Mutating a minibinder against a histidine kinase

The target is a histidine kinase from Gammaproteobacteria.

Target sequence, possibly a single domain: MLMEFAPVGIFCTDAYGRNSCINKKGVDMTGLTAAEAKGKGWIKAVHPDDRKKIITQWHEILDNHQTFKSQLRFLHRDGTIIWVAAEIVAQPTPDGKIMGYVGILTDISETNKGKWERGN

Starting binder: MSEAERIYFELGKRLEYMETRLAELLKRLRENPGDEEIRREFYEMGDRYIKNFKRFDEVEEKLNQ

In silico complex, binder last:
Amino acid sequence: MLMEFAPVGIFCTDAYGRNSCINKKGVDMTGLTAAEAKGKGWIKAVHPDDRKKIITQWHEILDNHQTFKSQLRFLHRDGTIIWVAAEIVAQPTPDGKIMGYVGILTDISETNKGKWERGN
Amino acid sequence: MSEAERIYFELGKRLEYMETRLAELLKRLRENPGDEEIRREFYEMGDRYIKNFKRFDEVEEKLNQ
Repeated sequence: MLMEFAPVGIFCTDAYGRNSCINKKGVDMTGLTAAEAKGKGWIKAVHPDDRKKIITQWHEILDNHQTFKSQLRFLHRDGTIIWVAAEIVAQPTPDGKIMGYVGILTDISETNKGKWERGN
Repeated sequence: MSEAERIYFELGKRLEYMETRLAELLKRLRENPGDEEIRREFYEMGDRYIKNFKRFDEVEEKLNQ
């Protein structure tokens, strides 16, 4: 029996970070349509204050071919903020080059942990 | 329901299954970060997911023309 809940957003890119797929949960988290998220459009869903961090982190993945983990905010048009944990895994070709990336997005708005751990 | 609509529905179901598997494999990778077998399984499922999603998009495009 299949589990009917897929509680995560799935996001796929080519080797240059251009979005090629995004599932329904990912669409809901970003507040964009799938068409709007395509290519580099997904960057517009990222809260303006987090964009430079995310772009820098993305370049580090490209240089190190590693799993990337980060917490970031999506900012919806109505002002709603969705906190997500993003984990991105490089997808190799058979000869070891990078074909693209698969990202998994988890909504962490309930925890708010990132804001509390450094308050003291 | 047209044949294209049936294929679209079946691909969507397949994609949902793969999404669950990717989430499970990622959890196992977090628990066992050096396990190359789990990592290989993730790569294989990711590759299948990307290919099936591309086909899903193509069928969706045909349905919307």

All structures and binding outcomes described here are computed predictions, not measurements.

Trial 1 combines E19D in the binder's first helix with F42A in its second, and is predicted to impair binding greatly. Originally, Glu19 touches target Ile10 and hydrogen-bonds to target Asn23, while Phe42 covers the target's hydrophobic Val89, Val102 and Ile104. Shorter side chains probably cannot reach these partners, but the mutant cannot be placed reliably, and neither mutation can be blamed alone.

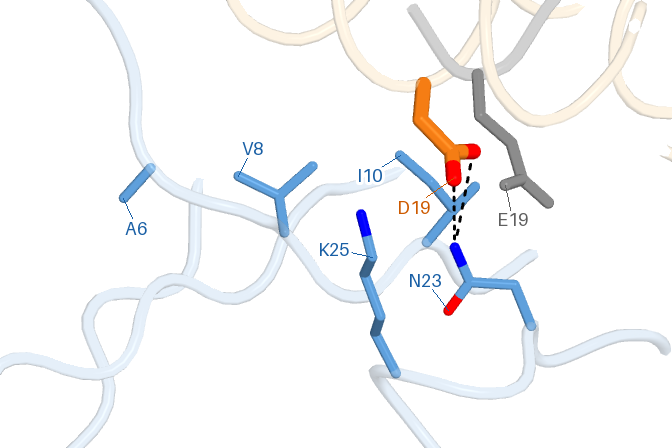
E19D near target Ile10 and Asn23, with the old side chain gray, the new one orange and target residues blue. Throughout, dashed lines are the polar contacts of just the one model drawn; only those that persist from model to model count as bonds in the text.

Trial 2 makes F53Q in the second helix, which is predicted to impair binding. Phe53 lies against target Cys21 and Ile22, whereas glutamine reaches only Cys21. The polar amide seems to cover this strand less well than the ring.

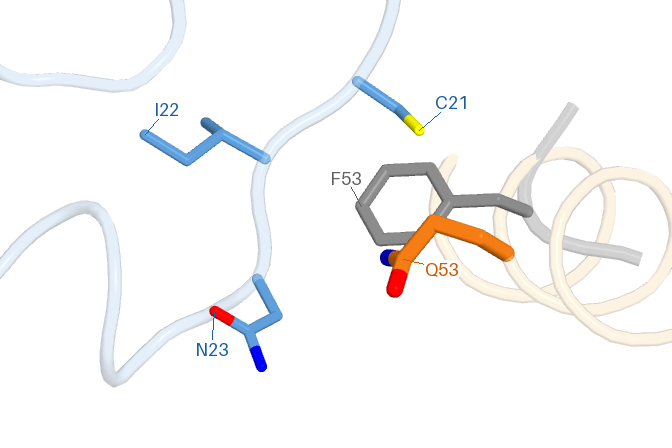
F53Q beside target Cys21, Ile22 and Asn23.

In trial 3, G46V is predicted to impair binding severely. Gly46, in the second helix, only grazes target Gln91 and Val102. Valine presses against both, but binder Tyr49 loses target Cys12 and binder Ile50 loses target Val102. The added bulk probably wedges the helix out of position.

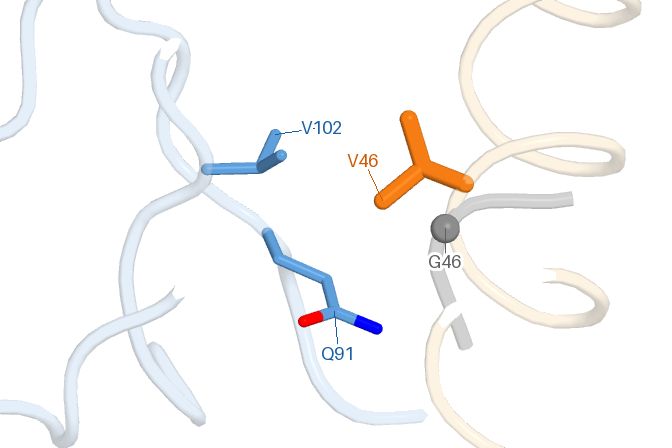
G46V facing target Gln91 and Val102.

Trial 4 introduces Y43Q and is predicted to improve binding. Tyr43, in the second helix, rests on target Pro92. Glutamine keeps that contact, lies against target Gln91 and hydrogen-bonds to the backbone of target Ala90. Its own backbone and binder Asp47 also hydrogen-bond to Gln91, and binder Glu24 meets target Phe5. A slim amide appears to suit the polar groups along this strand. This variant becomes the working design.

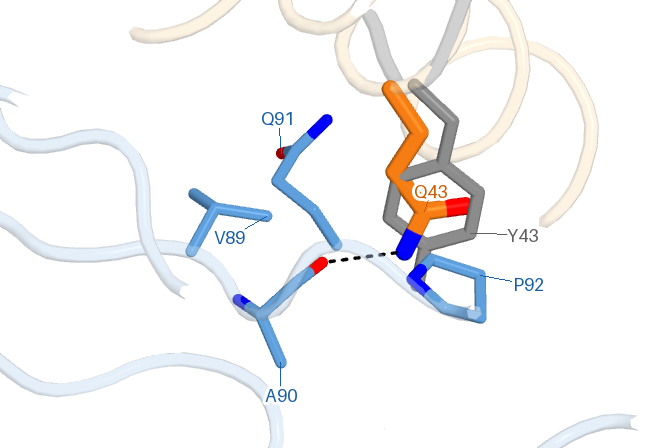
Y43Q alongside target Ala90, Gln91 and Pro92.

Q43K, in trial 5, is predicted to impair binding. Lysine retains the backbone hydrogen bond to target Gln91 and the contact with target Pro92, but loses the bond to target Ala90 and the close fit against Gln91. This suggests that the amide's geometry matters more than polarity alone.

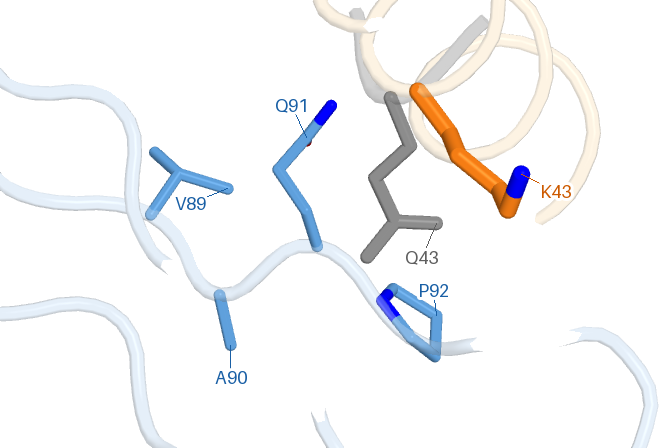
Q43K alongside target Ala90, Gln91 and Pro92.

Trial 6 applies F53Q to the working design, now carrying Gln43, and is predicted to impair binding. Contact with target Ile22 again disappears, and binder Glu24 leaves target Phe5. Phe53 stays.

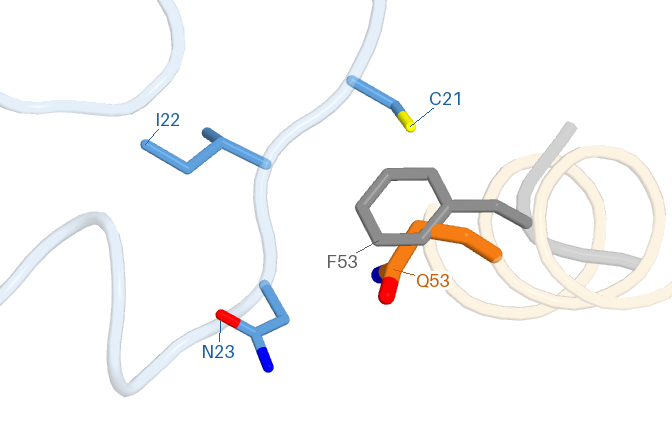
F53Q next to target Cys21, Ile22 and Asn23.

Trial 7 pairs Q43F with D57E, both in the second helix, and the pair is predicted to impair binding. Phenylalanine has no side-chain donor and gives up the hydrogen bond to target Ala90. Glu57 forms a salt bridge with target Lys38, which Asp57 only brushes in the working design. Losing the amide is the likelier cause, given the lysine result, though the mutations are not separated.

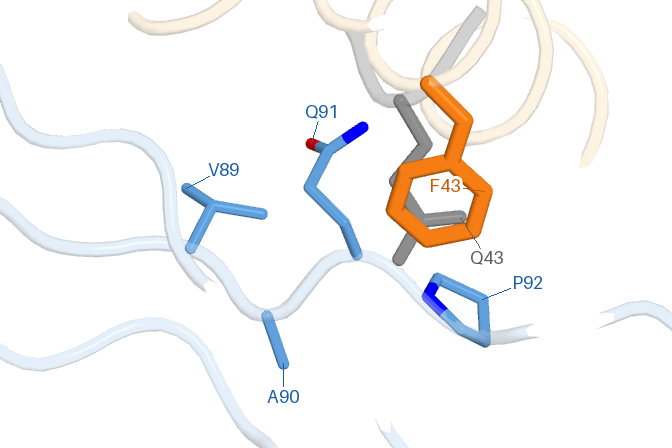
Q43F near target Ala90, Gln91 and Pro92.

In trial 8, E24F in the first helix is predicted to leave binding about the same. Glu24 touches target Phe5, while the new ring finds no lasting partner, so that contact appears dispensable. The mutation is not kept.

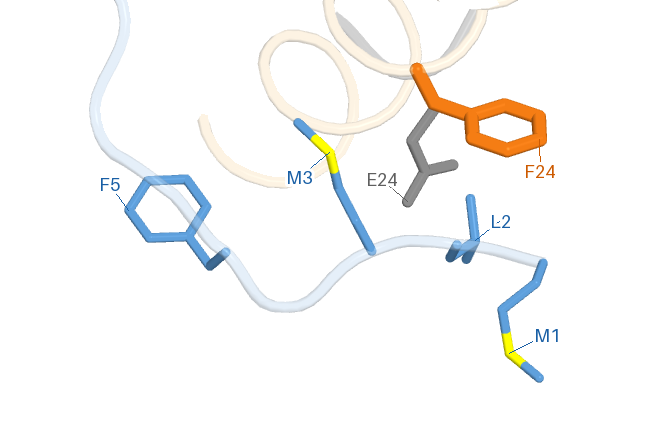
E24F near target Leu2 and Phe5.

Trial 9 converts acids to amides with E19Q and D57N, and is predicted to impair binding. Gln19 still touches target Ile10 and hydrogen-bonds to target Asn23, but fits less closely against the latter. Asn57 loses a marginal contact with target Lys38. Looser packing or the loss of negative charge at either position could be responsible.

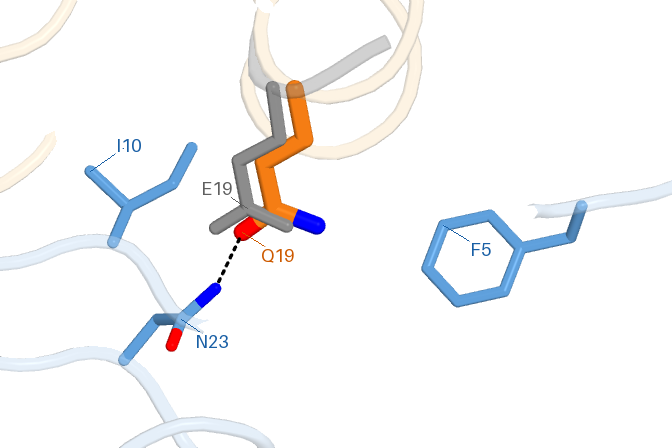
E19Q beside target Ile10 and Asn23.

Trial 10 makes I50T in the second helix, with little change in predicted binding. Threonine keeps isoleucine's contact with target Cys12 but not with target Val102, while binder Leu22 gains target Ile10. A smaller branched side chain seems adequate here, although the working design retains Ile50.

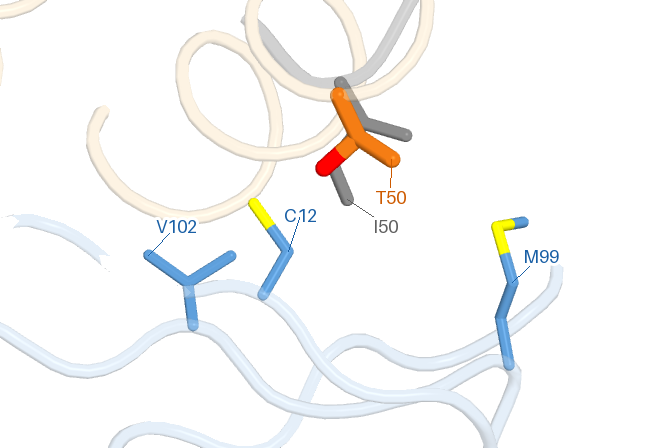
I50T among target Cys12, Met99 and Val102.

R30E and I50W together, in trial 11, are predicted to impair binding. Arg30, in the first helix, forms a salt bridge with target Glu87 while sitting near the positive target Lys69. Glutamate reverses this arrangement, pairing with Lys69 but facing a like charge in Glu87. Trp50 trades target Val102 for target Thr13, Met99 and Gly100 and a hydrogen bond to target Ser20. Broader contact need not mean a better fit, and these contacts do not reveal which mutation is costly.

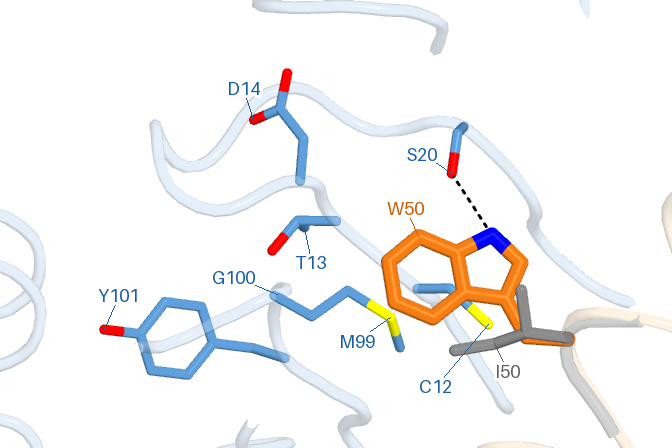
I50W among target Cys12, Thr13, Ser20, Met99 and Gly100.

Trial 12 combines K27A with Y49W and is predicted to improve binding. In the first helix, Lys27 has no stable partner, whereas alanine meets Phe5 in a target loop. In the second, Tyr49 touches target Ile10 and Cys12, whereas tryptophan spans target Ile10, Phe11 and Cys21. Binder Leu22 and Lys54 also settle against target Ile10 and Cys21, respectively. Both mutations plausibly improve the match to a nonpolar surface, but their shares are unknown. Both enter the working design.

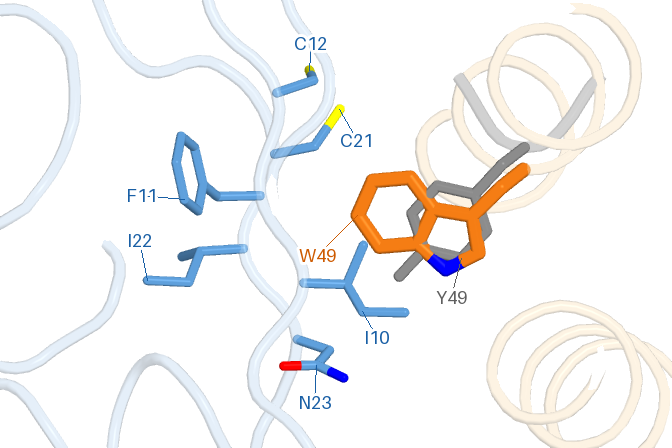
Y49W by target Ile10, Phe11, Cys12 and Cys21.

In trial 13, T20R and E31A leave predicted binding essentially unchanged. Neither first-helix position engages the target consistently before or after, which probably explains the tolerance. Neither mutation is kept.

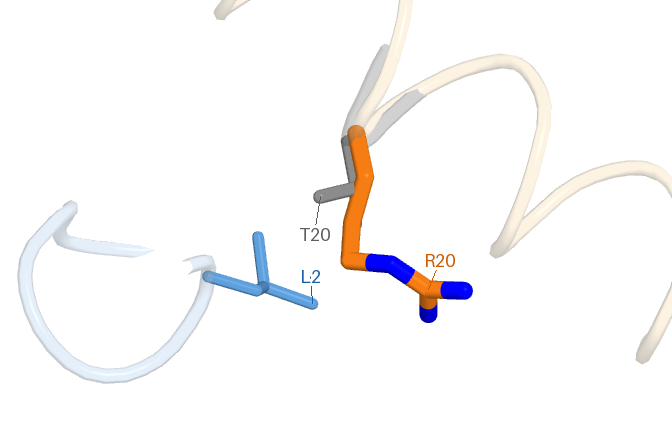
T20R with target Leu2.

Trial 14 places leucines in the first helix with A23L and A27L, and binding is predicted to stay about level. Both alanines touch target Phe5, and Ala23 also touches target Val8. Leu23 keeps Val8 and exchanges Phe5 for target Leu2, while Leu27 makes no lasting contact. This edge of the interface seems adaptable, and the alanines remain.

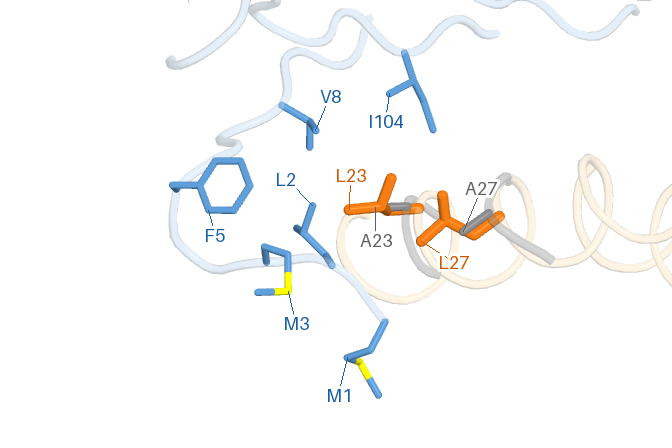
A23L and A27L near target Leu2, Phe5 and Val8.

F42L, in trial 15, is predicted to impair binding greatly. Phe42 bridges target Val89, Val102 and Ile104, but leucine reaches only Val89. Binder Gln43 also loosens against target Gln91, and binder Asp47 loses its hydrogen bond there. Hydrophobicity alone is apparently insufficient: the broad ring may both cover the patch and position its polar neighbours.

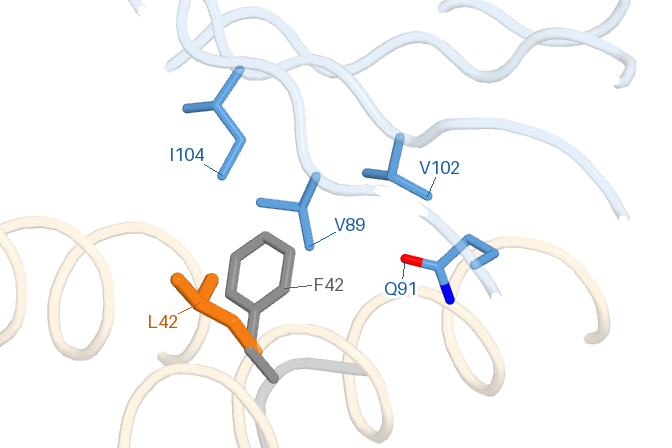
F42L facing target Val89, Val102 and Ile104.

Trial 16 joins G46M to D47A and is predicted to impair binding sharply. Methionine extends to target Val102 and Ile104, while binder Phe42 loses Val102. Ala47 cannot keep the hydrogen bond to target Gln91. That loss may contribute, but the earlier valine result suggests that bulk at position 46 again disturbs the surrounding packing.

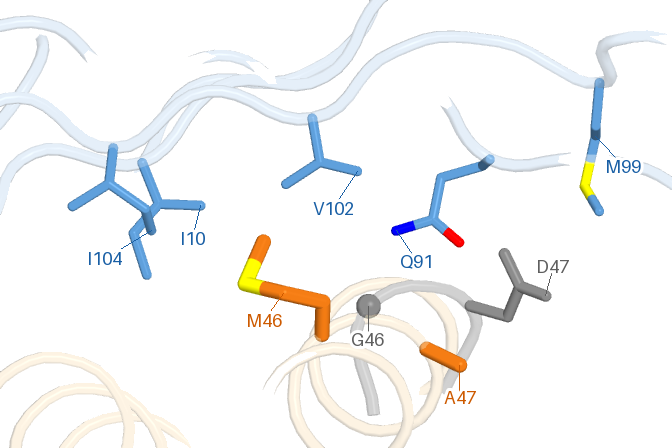
G46M and D47A near target Gln91, Val102 and Ile104.

In trial 17, F56Y is predicted to make little difference to binding. Neither ring at this second-helix position stays in contact with the target, so the added hydroxyl presumably has nothing to engage. Phe56 is retained.

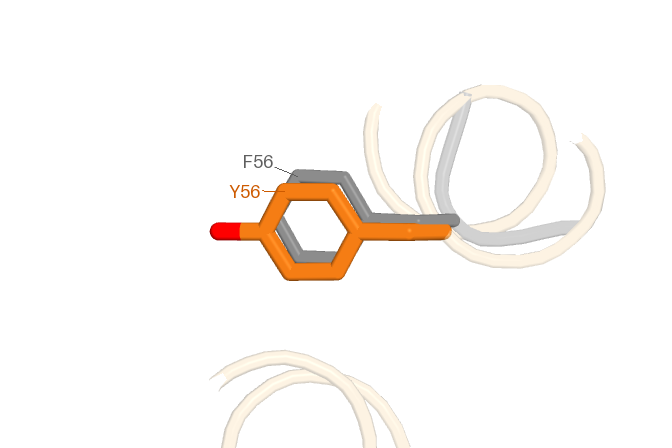
F56Y, with no target residue close enough to be drawn.

Trial 18 combines E36K and F53Q in the second helix, and predicted binding is about the same. Position 36 has no regular target partner in either form. Gln53 loses target Ile22 but keeps target Cys21 and Asn23, all of which Phe53 now touches. Nearby binder Trp49 may make the ring less necessary than before, although compensation by E36K cannot be excluded. Neither mutation is adopted.

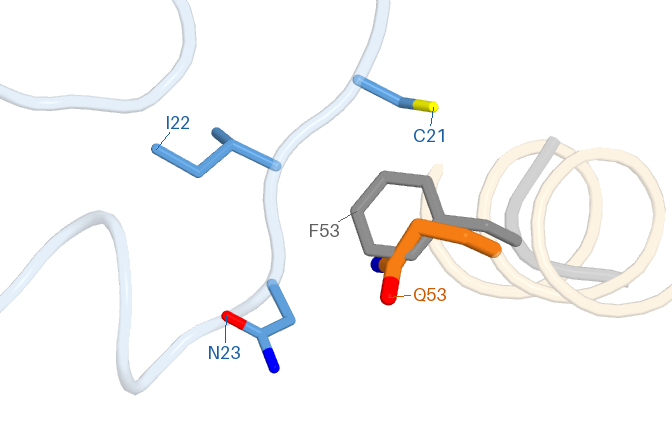
F53Q with target Cys21, Ile22 and Asn23.

The best design overall is that of trial 12, carrying K27A, Y43Q and Y49W. It is predicted to bind better than the starting binder, and its interface is modelled with confidence.

Final binder: MSEAERIYFELGKRLEYMETRLAELLARLRENPGDEEIRREFQEMGDRWIKNFKRFDEVEEKLNQ

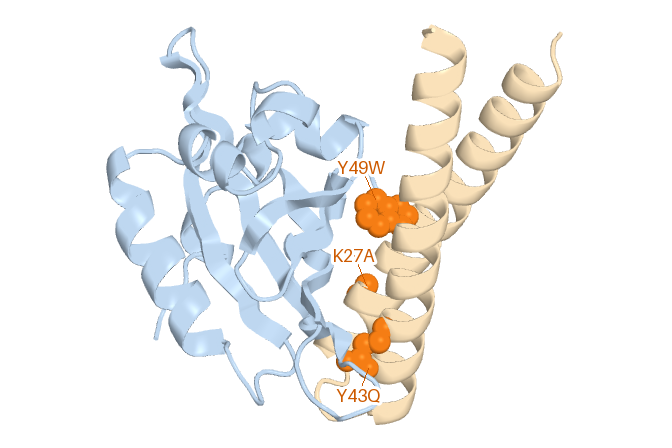
The final complex, with the target pale blue, the binder pale orange and the side chains changed by K27A, Y43Q and Y49W as orange spheres.

The predictions favor a binder that covers the hydrophobic face of the target's strands and hydrogen-bonds along its borders. On the second helix, this means phenylalanine at 42 over target Val89, Val102 and Ile104, glycine at 46 to allow a close approach, and glutamine at 43 to reach the backbone of target Ala90, with binder Asp47 meeting target Gln91. Tryptophan at 49, against target Ile10, Phe11 and Cys21, is favored together with alanine at 27. Position 50 accepts isoleucine or threonine, and phenylalanine is the safer choice at 53.

On the first helix, the predictions support keeping Glu19 by target Asn23 and Arg30 by target Glu87, although both are tested only in paired mutations. Binder positions 20, 23, 24, 31 and 56 appear tolerant of the substitutions tried. The changes to avoid most, by these predictions, are shrinking Phe42 and adding bulk at Gly46, followed by replacing the amide of Gln43.